A phenylalanine in a short loop between two helices was the most distinctive feature of this site. It belonged to a DUF1311 domain-containing protein from Campylobacterota, the target, and the binder was a 75-residue minibinder whose two interface helices and connecting loop gathered around that ring. Structures and outcomes alike were computed, not measured: each edit was judged by how favorably a structure prediction model rated the resulting interface.

Target sequence: MKKFLLLAIVSLAFADMKTSQIVAIDAIIQTYKSRLACLENNEANFCIDKFPLDQRSDTLAKTFAMSFPKAFYASKLQRDIKILEKQKLCFGRAVSEIEAKKCFNQF

Starting binder sequence: MSEEEKEKELEKEELEILLELAKQLMARLKPKFAEILKERGVSEEVEEEELDITPEDKKKFWAEYDKIVAELRAQ

Modelled complex:
């Protein structure tokens, strides 16, 4: 009885951790897609401010966007979305904490 | 110092490190970008709005970007 309860608790905690990571990754992907659409008609700094993530990420994004033509920030967003989609699939297929931890480090 | 204050101080230190790495990346990447355009014969006088960015320019740019990031991580 206690072995099965402990196993169930550990399995539930792993499922919660995995779901939390997938939700967080999806939120970032949607923000980046919104920025991409915004860039068609707007400057990079405006799009970052309109669709913010957090101060740390947004400061880094603006630093890049100030340094190169808008087309390269759009290209960076496309690259980062592909990486995040792969990372999301990695978490989705992980069946152990060891496999899930590899998803943080692969990308 | 409370645990909350320790976490805020650590986050501030992490941000400062990331900003410094970003500055180093930009400082190394900007001259490589200029070289990419110069090799194709694009004049430095061409305005950013008139720049014709080709798929090959992007490929070379991201190759340099990835190289510099790998070098910074190895430090």
């Amino acid at each position: 009885m206690k072995k099965f309860l402990l196993l169930a608790i550990v399995s539930l905690a792993f499922a919660d951790m995995k779901t939390s990571q997938i939700v967080a990754i999806d939120a970032i992907i949607q923000t980046y897609k919104s920025r991409l659409a915004c860039l068609e008609n707007n400057e990079a700094n405006f799009c970052i401010d309109k669709f913010p993530l957090d101060q740390r990420s947004d400061t880094l994004a603006k630093t890049f966007a100030m340094s190169f033509p808008k087309a390269f920030y759009a290209s960076k967003l496309q690259r980062d979305i592909k990486i995040l989609e792969k990372q999301k699939l990695c978490f989705g297929r992980a069946v152990s904490e060891i496999e899930a931890k590899k998803c943080f480090n692969q990308f | 110092m409370s645990e909350e204050e320790k976490e805020k101080e650590l986050e501030k230190e992490e941000l400062e490190i990331l900003l410094e790495l970003a500055k180093q990346l930009m400082a190394r990447l900007k001259p490589k970008f200029a070289e990419i355009l110069k090799e194709r014969g694009v004049s430095e006088e061409v305005e950013e709005e008139e720049l014709d960015i080709t798929p090959e320019d992007k490929k070379k740019f991201w190759a340099e970007y990835d190289k510099i990031v790998a070098e910074l991580r190895a430090q």

The loop phenylalanine was the target's F68, followed by P69. Beside them, F64 and F72 lay on the flanking helices, so the middle of the site was strongly greasy. Its edges were more polar, with R56 at one end and S75, K76 and R79 at the other. In the starting design, the binder's first helix laid L15, L18, L19, M26, L29 and F33 along the surface, its loop added E48 and I53, and its second helix added F61, W62 and Y65. E14 formed a salt bridge with R56, and D66 formed one with R79. Each mutant below was compared with the running best, which changed only when a mutant scored above it.

The first edit was K58Y, on the binder's second helix. Computed binding went up, and Y58 was carried forward. The old lysine had only grazed the target's A71, F72 and S75, whereas the tyrosine packed against all three. A likely reason is that an aromatic ring suited this largely nonpolar patch better than a flexible charged chain.

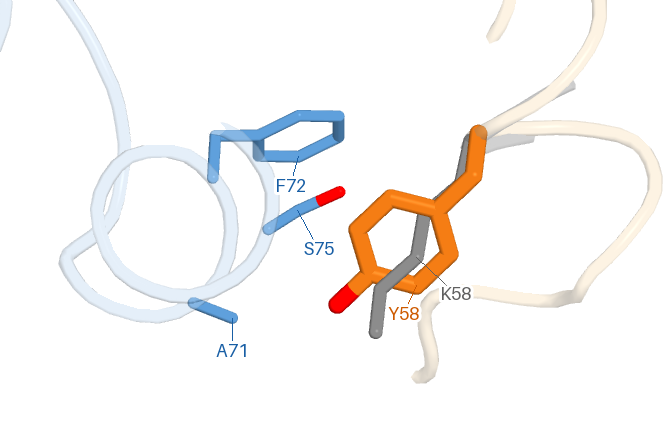
Close-up of K58Y beside the target's A71, F72 and S75 (blue), with the old side chain in gray and the new one in orange. Each close-up shows one of several predicted models, with close polar atoms joined by dashes; some don't hold up in repeat predictions, and the text doesn't count them.

Next came K38A, near the end of the binder's first helix. The mutant scored level with the running best, which stayed as it was. Neither side chain held a lasting contact with the target, which probably explains the indifference. Elsewhere, the side chain of the binder's K30 gained a hydrogen bond to the backbone of the target's S67, without any visible benefit to the score.

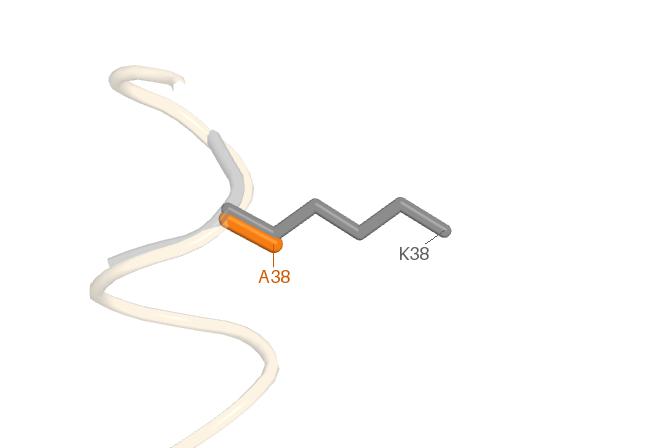
Close-up of K38A, with no target residue near enough to be drawn.

The third mutant, E13L/Y58E, paired a first-helix edit with one on the second helix. It scored below the running best and was set aside. Position 13 touched nothing on the target before or after. At position 58, the tyrosine's contacts with A71 and S75 were gone, leaving glutamate against F72 alone, and the binder's W62 lost its hydrogen bond to S75. A charged group beside a phenylalanine is a plausible cause, but the pair left the two edits' shares unresolved.

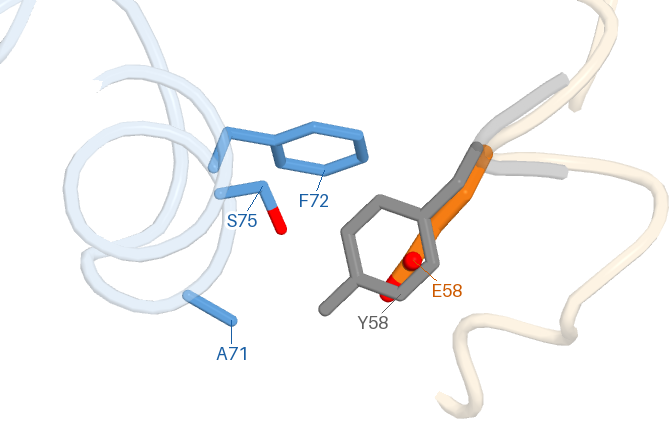
Close-up of Y58E from the E13L/Y58E mutant, with the target's A71, F72 and S75.

Y58L then put a smaller, purely greasy side chain at the same place. Computed binding went down, so Y58 remained. Leucine still packed on F72 and S75 but no longer on A71. K30 again gained its bond to the backbone of S67, and again this brought no visible gain. The loss may reflect leucine's smaller size and missing ring.

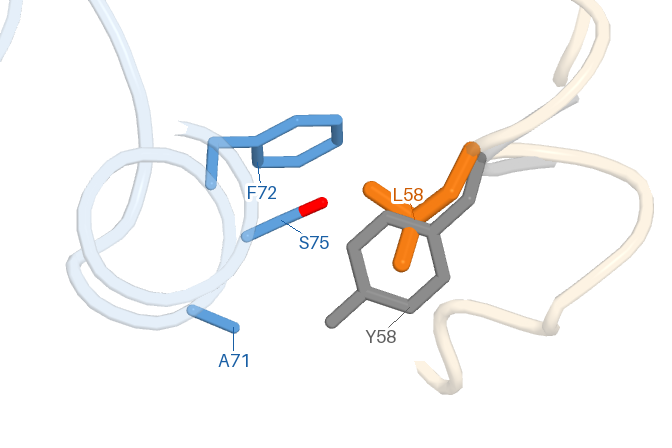
Close-up of Y58L, with the target's A71, F72 and S75.

F61S changed a residue in the middle of the binder's second helix. The mutant scored far below the running best and was dropped. F61 had packed against the target's F64, F68 and F72 together; the model could not place the serine against any of them with confidence. A small polar side chain presumably could not replace a large aromatic one among three phenylalanines.

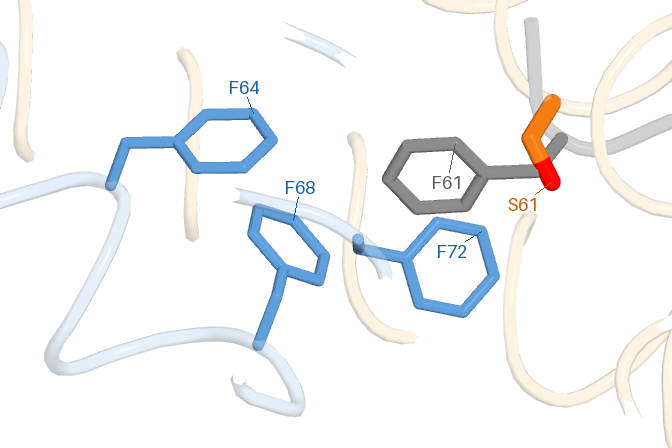
Close-up of F61S, with the target's F64, F68 and F72.

In the binder's loop, I53R replaced a greasy residue with a long, charged one. Computed binding went down, and I53 was kept. The arginine touched more of the target than the isoleucine had, packing on A71 as well as F72. Contact alone was evidently not enough; placing a positive charge against nonpolar neighbors was the likely cost.

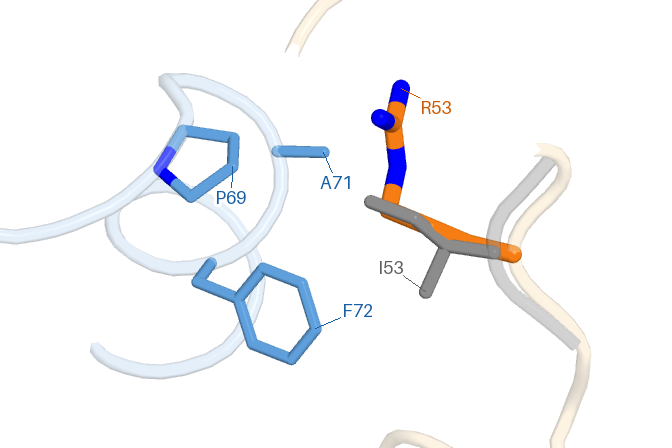
Close-up of I53R, with the target's P69, A71 and F72.

L19I/F61M joined a subtle first-helix swap to a second-helix one. The score fell far below the running best, which was retained. I19 still packed on the target's T59, as L19 had, while M61 kept F72 but lost F64 and F68. Y58 gained a side-chain hydrogen bond to the backbone of A71, and the binder's E49 came close to the target's E43, a pairing of like charges. The lost aromatic contacts offer a plausible reason, though the two edits were not separated.

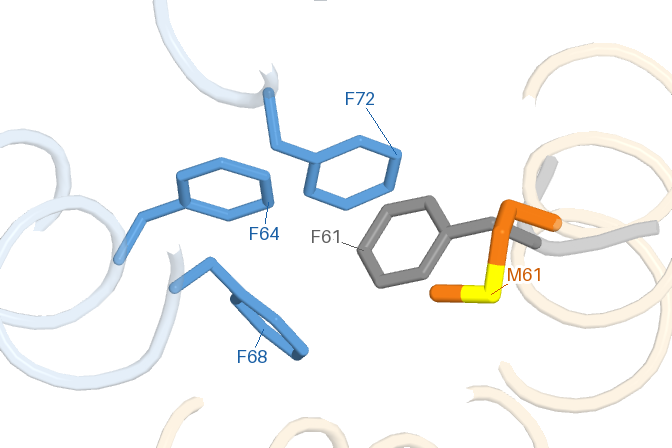
Close-up of F61M from the L19I/F61M mutant, with the target's F64, F68 and F72.

Y58E was then tried by itself. It scored below the running best, and the tyrosine stayed. As in the earlier pair, glutamate kept only F72, and W62 lost its hydrogen bond to S75. The binder's L18 also let go of R56 and M26 of S67, while L19 picked up L60. This showed that glutamate at 58 was enough to lower the score without any change at 13, probably because its charge suited the nonpolar patch poorly.

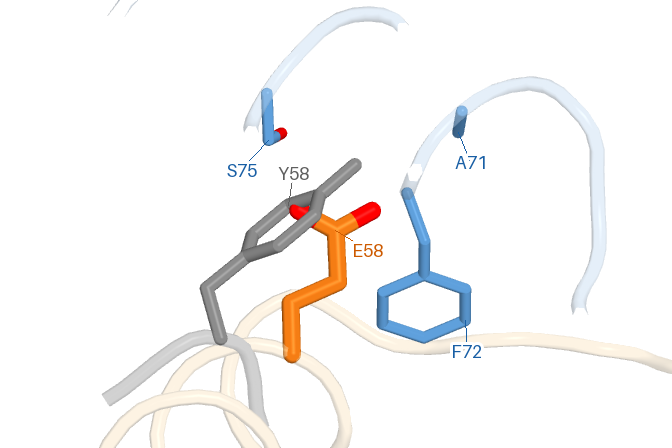
Close-up of Y58E as a single edit, with the target's A71, F72 and S75.

L29R placed a charge on the first helix, where the binder's leucine had packed against the target's F68. Computed binding went down sharply, and the edit was not kept. No reliable placement emerged for the arginine. Its charge and length were probably a poor substitute for a compact greasy side chain facing that ring.

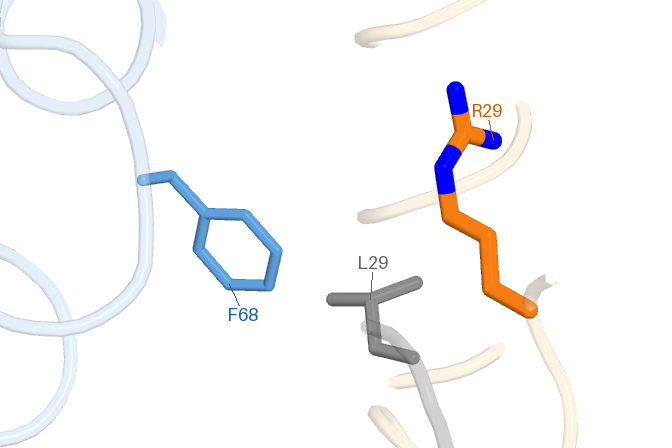
Close-up of L29R, with the variant laid onto the earlier design's pose beside the target's F68.

Y58I/F61L trimmed two neighboring aromatics on the second helix to aliphatic residues. This mutant also scored below the running best and was discarded. I58 kept only A71, and L61 kept only F72. Neighbors shifted: L29 and W62 gained F72 while F33 and I53 lost it, W62 left F64, and I53 moved onto P69. Less aromatic surface may explain the drop, but its division between the two edits was unknown.

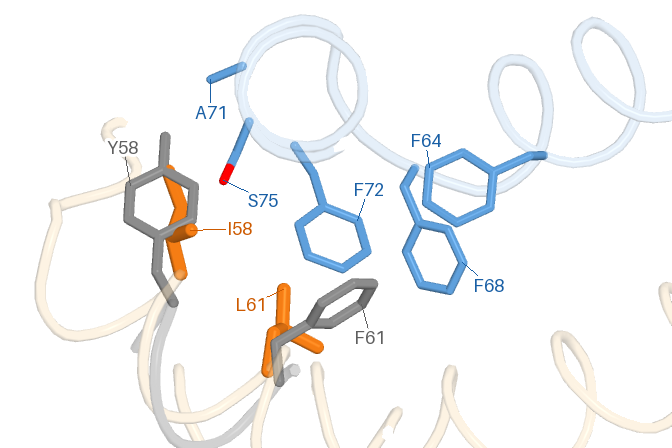
Close-up of Y58I/F61L, with the target's F64, F68, A71, F72 and S75.

L18D/F61W combined a new acid on the first helix with a larger aromatic on the second. It scored far below the running best, so neither edit was adopted. On paper the contacts looked good: D18 formed a salt bridge with R56 and packed on L60, and W61 still reached F64, F68 and F72. The only recorded loss was W62's packing on F64. The contacts did not account for so large a fall, nor show which edit was responsible.

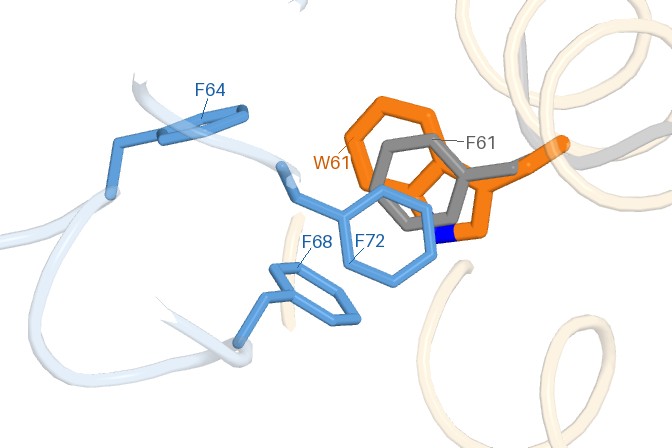
Close-up of F61W from the L18D/F61W mutant, with the target's F64, F68 and F72.

L18E tried the longer acid alone on the first helix. The score was about the same, and the running best stood. Glutamate still packed on R56 and added a salt bridge to it. Perhaps the attraction between opposite charges merely offset the loss of a greasy side chain.

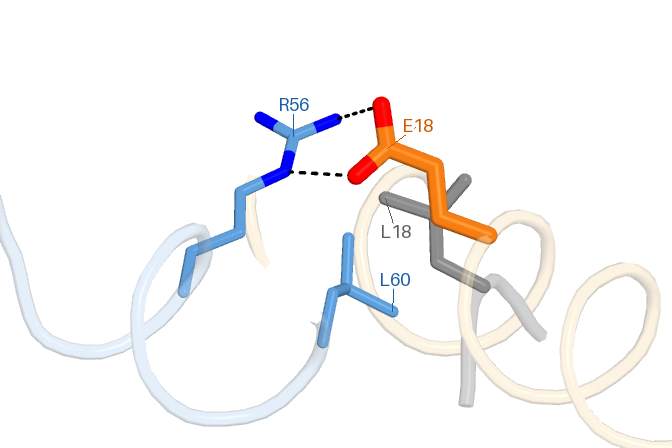
Close-up of L18E, with the target's R56 and L60.

Y58V returned to the second helix with a still smaller aliphatic residue. Computed binding went down, and Y58 held its place. Valine touched F72 but neither A71 nor S75, as might be expected of a side chain too small to cover the patch.

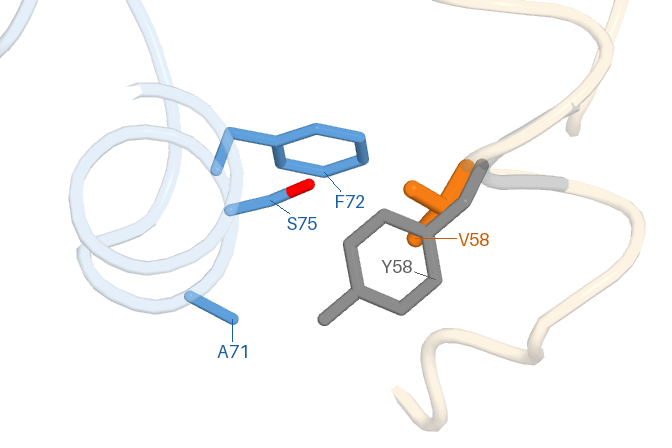
Close-up of Y58V, with the target's A71, F72 and S75.

A22R swapped one of the first helix's smallest side chains for one of the largest. The mutant scored far below the running best and was rejected. A22 had only brushed the target's L60 and T63; R22 packed on both, and its side chain formed a hydrogen bond to the backbone of L60. The added contacts did not explain the result, though crowding by such a bulky residue is one possibility.

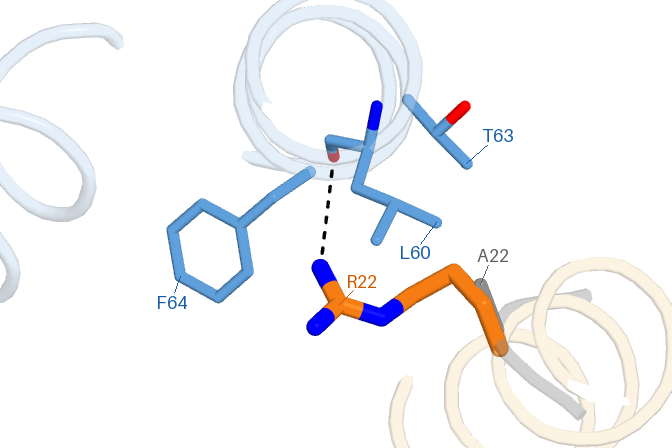
Close-up of A22R, with the target's L60, T63 and F64.

L15F enlarged a greasy residue near the start of the first helix's contact surface. This mutant scored above the running best and replaced it, so F15 joined Y58. The leucine had packed on R56 alone; the phenylalanine covered R56, T59 and L60. E11 gained a hydrogen bond from its backbone to R56, while L18 lost its packing there. The ring's greater size probably let it cover more of the target.

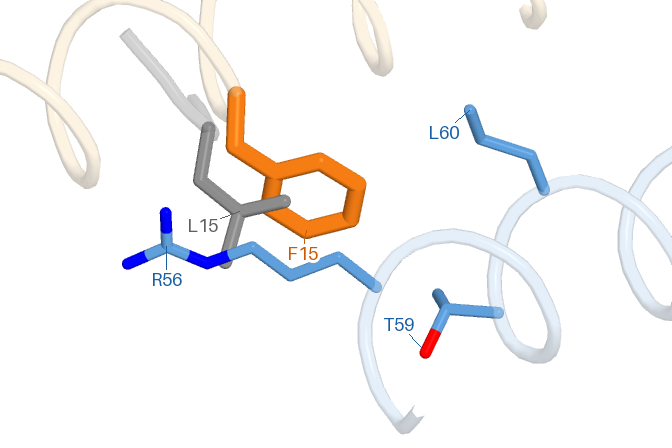
Close-up of L15F, with the target's R56, T59 and L60.

L18E/F33L brought the acid at 18 into this new background, together with a smaller residue farther along the first helix. Computed binding went up again, and both edits were carried forward. L18 had by now only skimmed L60, and E18 packed on it. L33 kept F72 but gave up F68 and P69. The lost contacts did not explain a gain, and although L18E alone had made no difference in an earlier background, the credit could not be assigned.

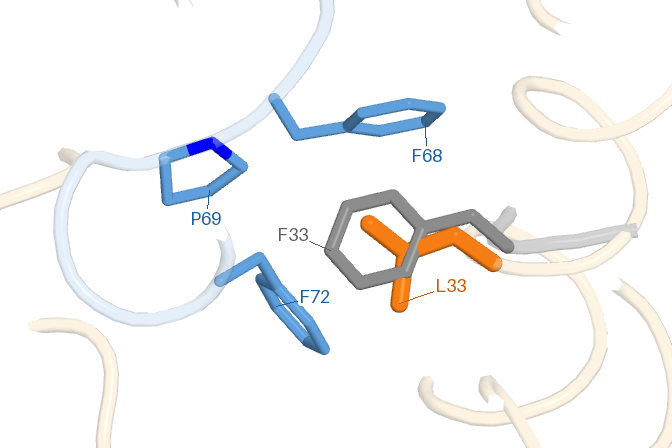
Close-up of F33L from the L18E/F33L mutant, with the target's F68, P69 and F72.

D66E lengthened an acid on the second helix by one carbon. The score barely moved, and D66 was retained. Both side chains formed a salt bridge with the target's R79, so preserving the negative charge probably mattered more than its exact reach.

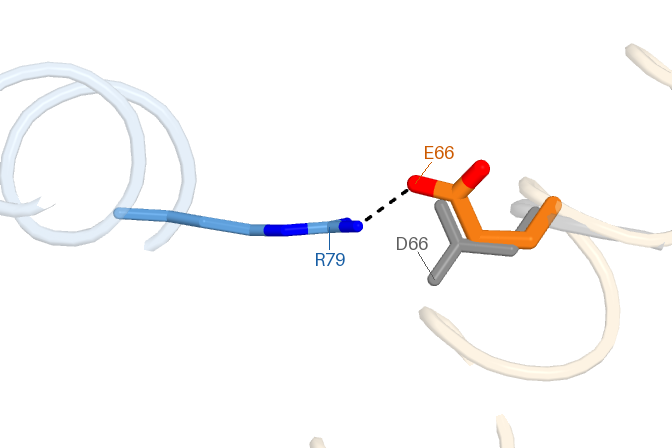
Close-up of D66E, with the target's R79.

L51M/F61L altered one loop residue and one on the second helix. It scored far below the running best and was abandoned. M51 only grazed P69, where L51 had packed, and L61 kept F72 while losing F64 and F68. The side chain of E48 lost its hydrogen bond to the backbone of K70, and L33 and I53 both left F72. L19 gained T63, L29 gained F72, and Y58 gained a side-chain bond to the backbone of F72, yet these did not compensate. Weaker greasy packing was a likely factor, with the shares of the two edits unknown.

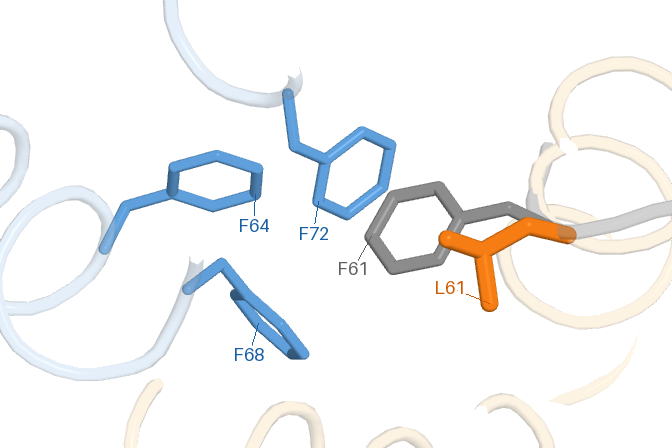
Close-up of F61L from the L51M/F61L mutant, with the target's F64, F68 and F72.

K30S/Y58W shortened a first-helix side chain and enlarged the aromatic at 58. Computed binding went down, and the running best was unchanged. W58 still packed on A71, F72 and S75, but S30 only skimmed S67 and F68, which K30 had covered; L33 gained F68. The shorter side chain at 30 may have cost something, but a penalty from tryptophan could not be excluded.

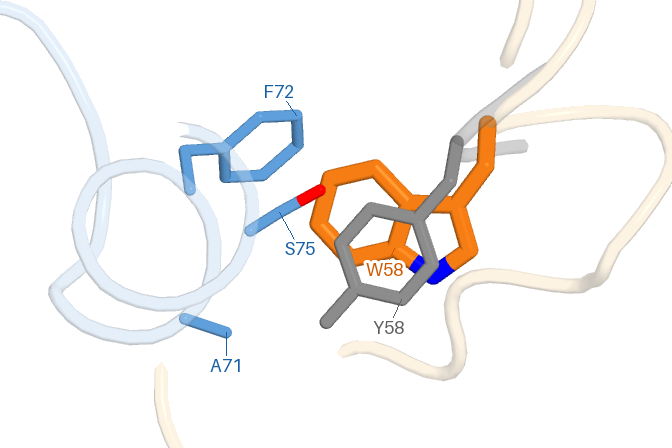
Close-up of Y58W from the K30S/Y58W mutant, with the target's A71, F72 and S75.

The overall best was therefore the starting design with L15F, L18E, F33L and K58Y. It scored far above the start, and the model was confident in its predicted interface.

Final binder sequence: MSEEEKEKELEKEEFEIELELAKQLMARLKPKLAEILKERGVSEEVEEEELDITPEDYKKFWAEYDKIVAELRAQ

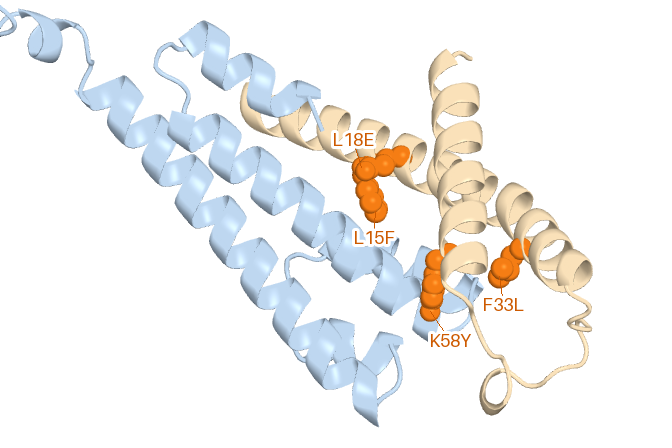
The whole final complex, with the target in pale blue, the binder in pale orange, and the side chains that differ from the start as orange spheres.

What this target wanted, as far as the predictions went, was a greasy, largely aromatic center with charge kept to the edges. At binder position 61, facing F64, F68 and F72, they favored phenylalanine: serine alone was heavily penalized, and methionine, leucine and tryptophan appeared only in losing pairs. At 58, over A71, F72 and S75, tyrosine scored above lysine, leucine, valine and glutamate; isoleucine and tryptophan were never tested alone. Positions 29 and 53 favored their greasy residues over arginine, and 22 favored a small alanine over arginine.

Toward R56, T59 and L60, a large aromatic at 15 was favored. Position 18 tolerated glutamate, while aspartate there was seen only in a failed pair. The smaller leucine at 33 was acceptable alongside E18, but its own contribution stayed open. At 66, either acid served to pair with R79. M26, W62 and Y65 also lined the predicted interface but were never varied, so their importance remained untested. The predictions advised against putting charge into the phenylalanine cluster, shrinking the aromatics at 58 and 61, or counting contacts as proof of a better binder: the arginines at 22 and 53 both gained contacts and still scored lower.